Editing a small helical binder for TsaE

TsaE is a bacterial protein that helps make threonylcarbamoyladenosine, a tRNA modification, and this version comes from Pseudomonadota. The binding site spans strands, loops and helices, mixing hydrophobic side chains with many glutamates.

The target sequence, possibly one domain of the protein, is: MRPLDTTTSAITLPLAGEAATASLARALSRLVAPGDVIALFGDLGAGKTSFARAFINALPRENADAVESEGTVEREEEEVPSPTFTLVQLYERVPATIWHFDLYRLEQAEEVYELGIEEAFADGISLIEWPERLGGLLPADRLEVHLGFGSGPDARTAALTAFGSWTKRRESLAALQGDLAG

The starting binder, with 65 residues and two helices, is: SRREEIEERIEEAREDLDRMKERYLKRYRRRHPGISEEEWEELVERVNKVFRNQFKYAAKRIREQ

All structures and binding changes here are computed predictions, not observations. Each design edits the running best, initially the starting binder, and edited residues always belong to the binder.

What happens on changing tyrosine 28 to isoleucine and lysine 60 to arginine?

Result: The design is predicted to bind much worse, with no reliable placement on TsaE. Tyr28, in the first helix, only grazes target Asp123, while Lys60, in the second, forms a salt bridge with target Glu107. Arginine keeps that charge, so these contacts do not explain the loss.

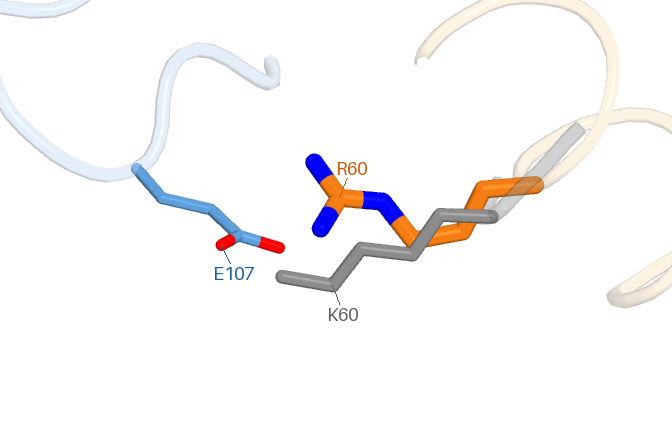
Lysine 60 to arginine beside target Glu107, with the old side chain gray, the new orange and the target's blue. Throughout, dashed lines are the polar contacts of just the one model drawn; the text goes by what most predictions agree on, which may be fewer bonds.

How about methionine 20 to tyrosine with lysine 60 to valine?

Result: The predicted effect is strongly negative, and the binder's position becomes uncertain. Met20, in the first helix, rests against target Gln89 and Leu90, where a rigid ring may fit poorly. Valine also cannot keep the salt bridge to target Glu107.

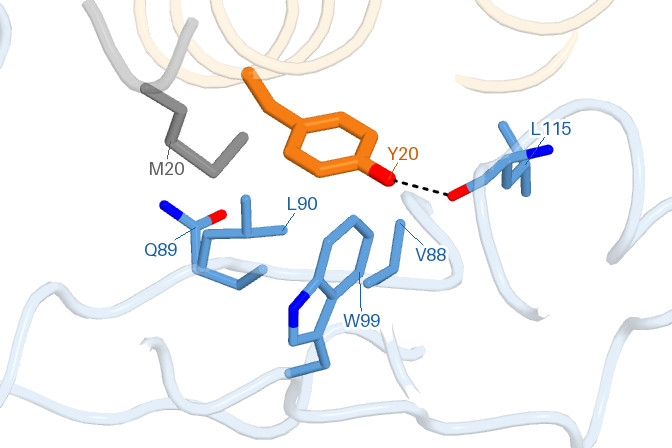
Methionine 20 to tyrosine near target Gln89, Leu90 and Trp99.

What about alanine 58 to tyrosine and arginine 61 to tyrosine?

Result: This pair is predicted to be very harmful, leaving no dependable pose. Both original residues meet target Phe85 from the second helix, and Arg61 hydrogen-bonds to the backbone of target Arg105. Two added rings may crowd these loops.

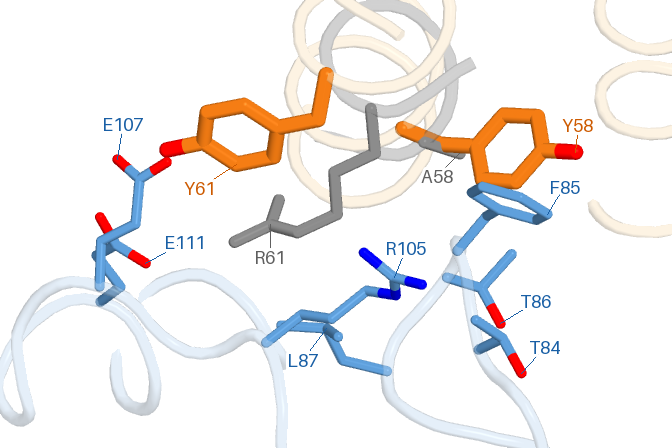
Alanine 58 and arginine 61 to tyrosine, overlaid on the earlier pose near target Phe85, Thr86 and Arg105.

What follows from arginine 30 to asparagine and arginine 46 to asparagine?

Result: Predicted binding is much worse, and no clear arrangement emerges. Arg30 pairs with target Glu62 and Asp65, and Arg46 with target Glu119. Neutral asparagines cannot form those salt bridges, which probably loosens both helices' hold.

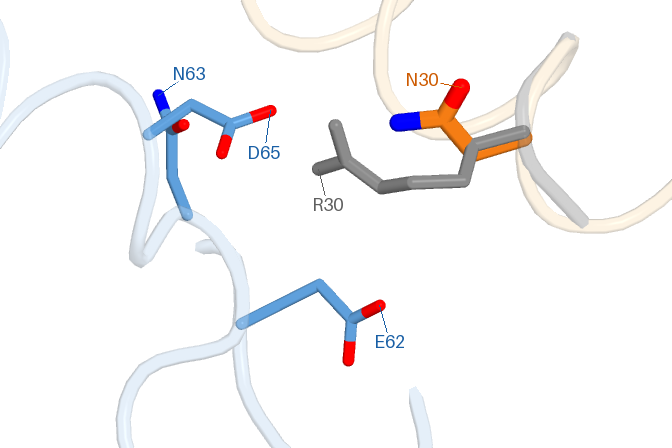
Arginine 30 to asparagine, overlaid on the earlier pose near target Glu62 and Asp65.

How do asparagine 48 to serine and asparagine 53 to glutamate fare?

Result: The predicted effect is strongly negative, with the pose unresolved. In the second helix, Asn48 has no consistent partner, but Asn53 lies against target Glu114. A glutamate there may be repelled, though neither edit is tested alone.

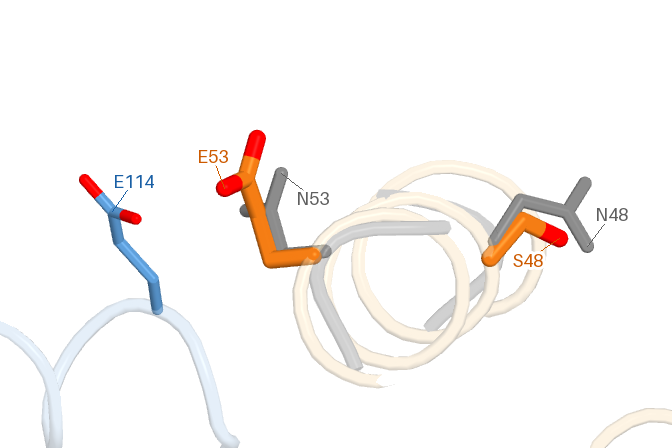
Asparagine 53 to glutamate and asparagine 48 to serine, overlaid on the earlier pose with target Glu114.

What comes of tyrosine 24 to arginine and valine 50 to leucine?

Result: The design is predicted to bind worse, and its placement is uncertain. Tyr24 nestles against target Leu90, Thr97 and Trp99, a patch that probably suits a ring better than a charge. Val50 meets target Leu115 and Gly116, where leucine's different shape could also matter.

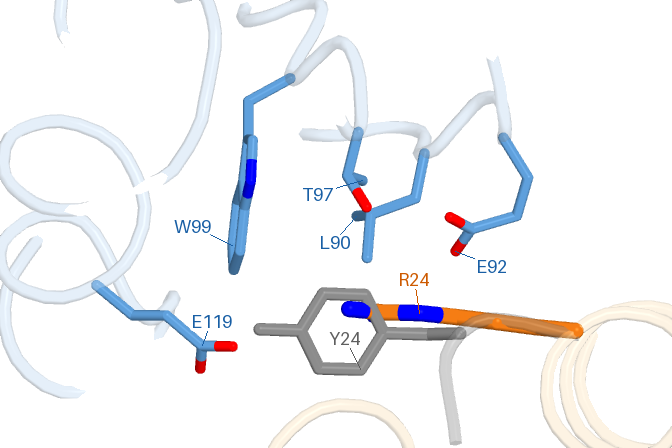
Tyrosine 24 to arginine near target Leu90, Thr97 and Trp99.

What about arginine 3 to glutamate with methionine 20 to glutamine?

Result: The design is predicted to bind much better and becomes the running best, carrying both edits forward. Where Met20 simply packs, Gln20 hydrogen-bonds to target Gln89 and the backbone of target Leu90. An amide matching this strand's polar groups is a plausible reason, although position 3, without lasting contact before or after, may contribute. Binder Ala58 loses its contact with target Phe85.

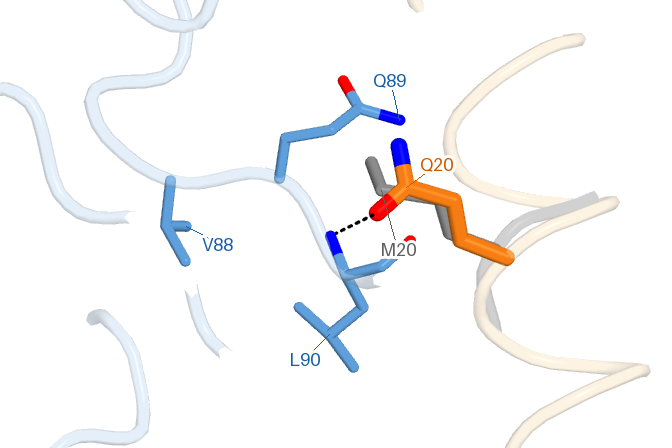
Methionine 20 to glutamine beside target Val88, Gln89 and Leu90.

What happens with arginine 23 to threonine and arginine 27 to histidine?

Result: These first-helix edits are predicted to be very harmful, and the binder sits differently. Arg27 forms salt bridges with target Glu62 and Glu92 and bonds to the target backbone; the shorter, mostly neutral histidine instead meets target Leu90 and Trp99. Position 23 only brushes TsaE either way.

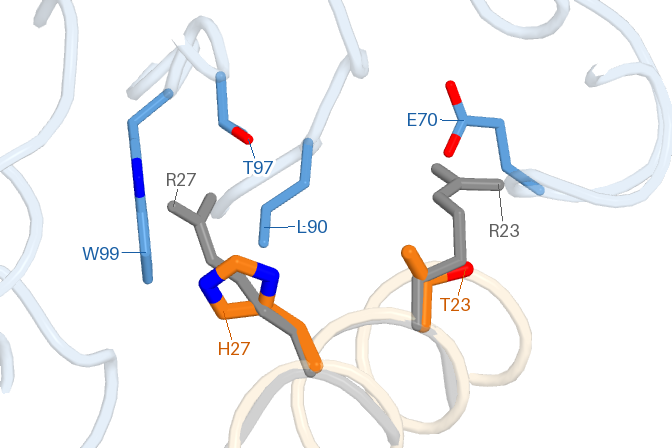
Arginine 27 to histidine and arginine 23 to threonine near target Leu90 and Trp99, with the old binder overlaid on the new pose.

How about arginine 23 to proline and isoleucine 62 to lysine?

Result: The predicted effect is strongly negative, with no trustworthy pose. Arg23 hardly reaches target Glu92, but proline may disrupt the first helix. Lysine puts a charge where Ile62 makes hydrophobic contact with target Phe85.

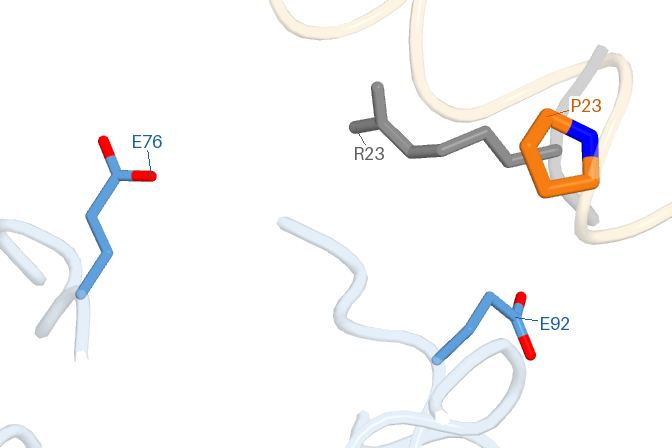
Arginine 23 to proline near target Glu76 and Glu92.

What do arginine 27 to phenylalanine and glutamine 54 to isoleucine do?

Result: The design is predicted to bind worse, in a different pose. Phe27 trades salt bridges for packing against target Leu90, Thr97 and Trp99. Gln54 hydrogen-bonds to the backbone of target Leu115, which isoleucine's side chain cannot do; Ile54 meets target Leu87 and Arg105 instead.

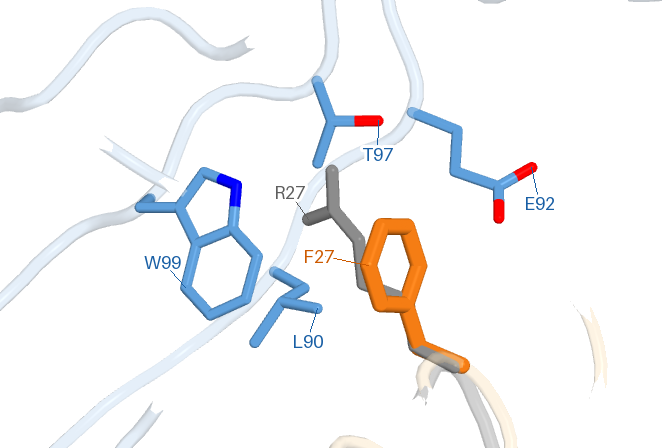
Arginine 27 to phenylalanine near target Leu90 and Trp99, with the old binder overlaid on the new pose.

What follows from arginine 46 to asparagine and alanine 58 to aspartate?

Result: Predicted binding is much worse, and the binder cannot be placed reliably. Asparagine gives up the charge that pairs with target Glu119, while aspartate may be too large or too polar for Ala58's spot against target Thr86.

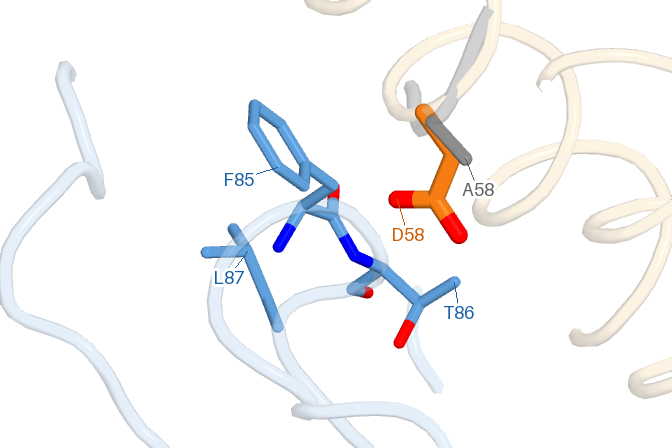
Alanine 58 to aspartate, overlaid on the earlier pose near target Phe85, Thr86 and Leu87.

And arginine 46 to asparagine with isoleucine 62 to tyrosine?

Result: This pair is predicted to be very harmful too, leaving the pose uncertain. Tyrosine may fit target Phe85 less neatly than isoleucine. Each design removing Arg46's salt bridge to target Glu119 fares badly, though always alongside another edit.

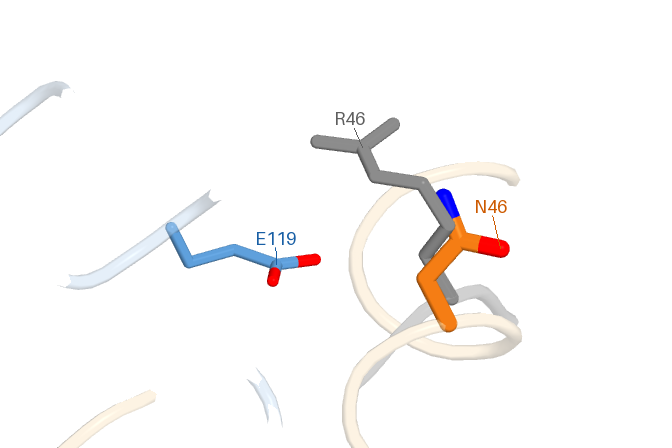
Arginine 46 to asparagine beside target Glu119.

How do valine 50 to isoleucine and tyrosine 57 to methionine fare?

Result: The predicted effect is positive, and both second-helix edits enter the running best. Ile50 keeps contact with target Gly116 but not Leu115. Met57 gives up tyrosine's hydrogen bond to target Glu111 and lies along target Glu111, Glu114 and Leu115. Binder Arg61 gains contact with target Leu87, while Asn53 loses a bond to the target backbone. Flexible methionine may fit better, but the edits cannot be separated.

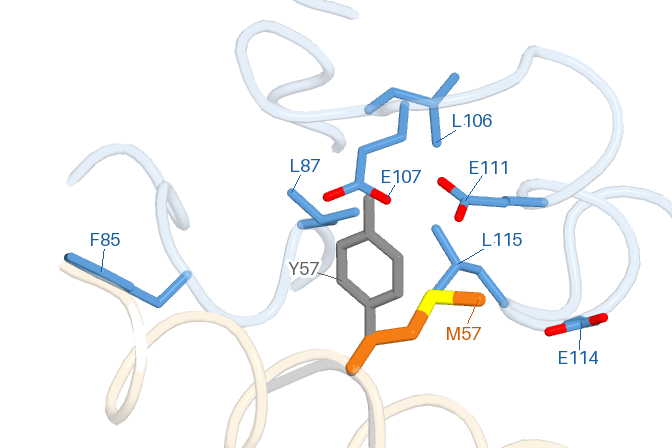
Tyrosine 57 to methionine among target Leu87, Glu111, Glu114 and Leu115.

What comes of alanine 13 to threonine and tyrosine 24 to arginine?

Result: The design is predicted to bind worse. Thr13 adds only a glancing touch on target Thr86. Arg24 gains a salt bridge to target Glu119 and a hydrogen bond to target Thr97 but leaves target Trp99, and binder Gln20 and Gln54 each lose a hydrogen bond. The gains apparently do not cover the losses.

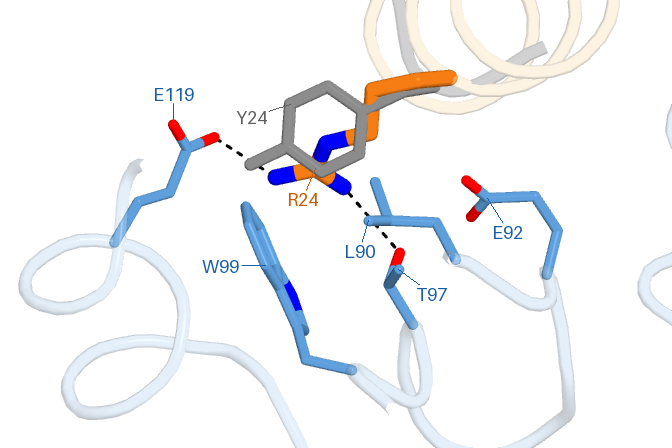
Tyrosine 24 to arginine near target Thr97, Trp99 and Glu119.

What about arginine 27 to asparagine with glutamine 54 to tyrosine?

Result: The predicted effect is strongly negative, and the binder adopts another pose. Asn27 hydrogen-bonds to target Glu92 without arginine's salt bridges. Tyr54 bonds to the target backbone at Thr86 and Asp102 rather than Leu115. New hydrogen bonds need not mean a better interface.

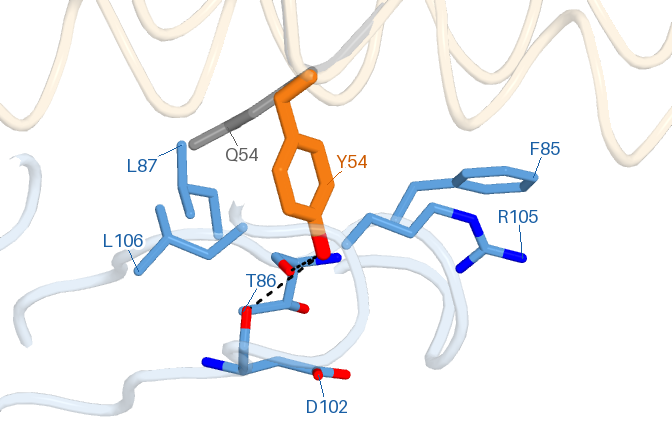
Glutamine 54 to tyrosine near target Thr86 and Asp102, with the old binder overlaid on the new pose.

What happens with arginine 30 to methionine and arginine 61 to lysine?

Result: The edits are predicted to be harmless but bring no clear gain, so the running best stays. Met30 loses the salt bridge to target Glu62. Lys61 loses the one to target Glu111, yet still reaches target Phe85 and the backbone of target Arg105. As the pose shifts, binder Gln20 loses its hydrogen bonds and Tyr24 finds new partners, perhaps compensating.

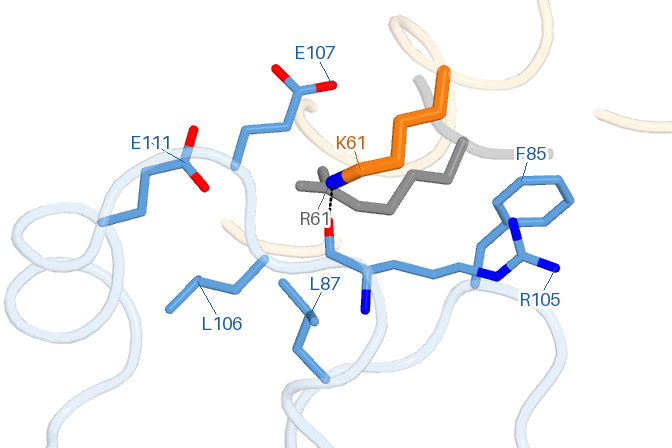
Arginine 61 to lysine near target Phe85, Arg105 and Glu111.

How about arginine 31 to lysine and glutamine 54 to lysine?

Result: Predicted binding is much worse, with no settled pose. Lys31 retains the charge that pairs Arg31 with target Glu62. Gln54 sits against hydrophobic target Val88 and Leu115, so adding charge there seems the likelier problem.

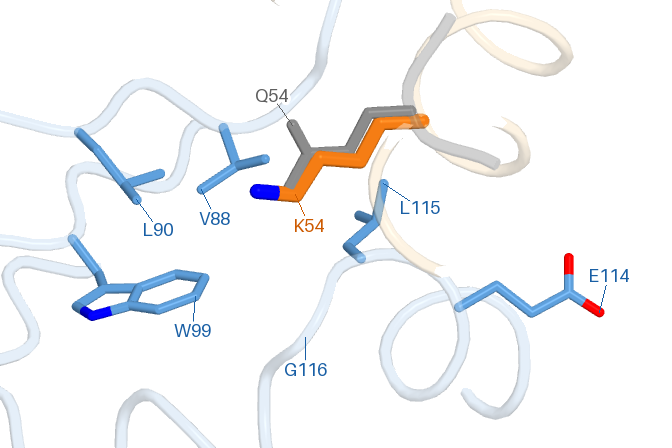
Glutamine 54 to lysine near target Val88 and Leu115.

What do arginine 27 to valine and arginine 31 to tyrosine do?

Result: They are predicted to be very harmful, and the pose shifts. Val27 touches target Leu90 and Glu92, and Tyr31 touches target Thr97 and Trp99. This packing apparently cannot replace the salt bridges to target Glu62 and Glu92.

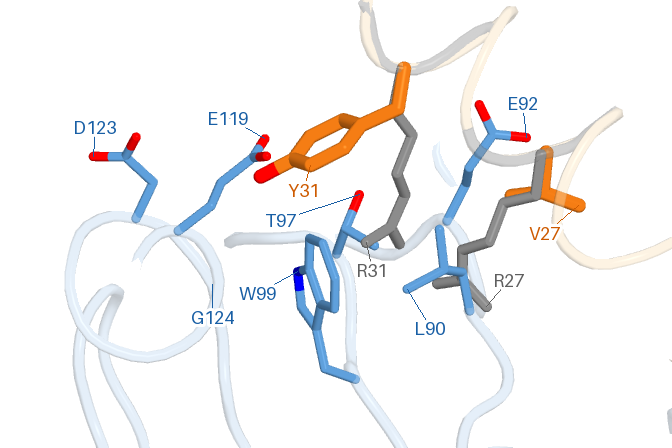
Arginine 27 to valine and arginine 31 to tyrosine near target Glu92 and Trp99, with the old binder overlaid on the new pose.

The overall best combines arginine 3 to glutamate, methionine 20 to glutamine, valine 50 to isoleucine and tyrosine 57 to methionine. It is predicted to bind much better than the start, with a confidently modelled interface.

Its sequence is: SREEEIEERIEEAREDLDRQKERYLKRYRRRHPGISEEEWEELVERVNKIFRNQFKMAAKRIREQ

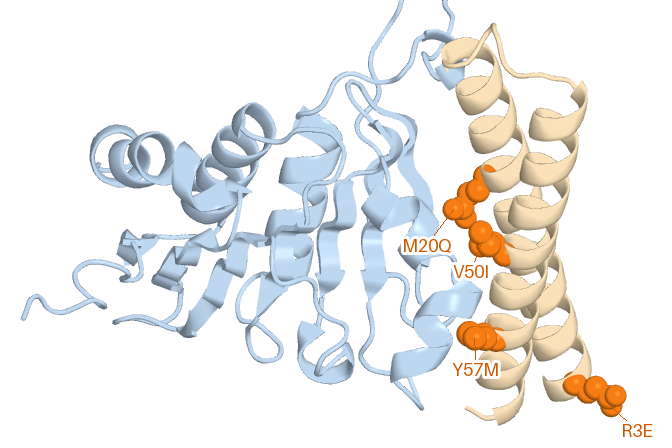
The final complex, with TsaE pale blue, the binder pale orange and side chains changed from the start as orange spheres.

On the binder's first helix, the predictions favor an amide at 20 for target Gln89 and Leu90, an aromatic ring at 24 against target Trp99, and arginine at 27 reaching target Glu62 and Glu92. Arg30 and Arg31 add positive charge nearby, though Arg30 appears replaceable.

On the second helix, they favor arginine at 46 for target Glu119, hydrophobic isoleucine and methionine at 50 and 57, and glutamine at 54 for the backbone of target Leu115. Around target Phe85 and Thr86, they favor a small residue at 58, a long positive one at 61 and isoleucine at 62.

Because the edits come in pairs, these preferences are inferences. The predictions argue against trading the salt bridges at 27 or 46 for neutral side chains, adding charge at 24, 53, 54, 58 or 62, crowding the target's Phe85 loop with rings, or placing proline within a helix.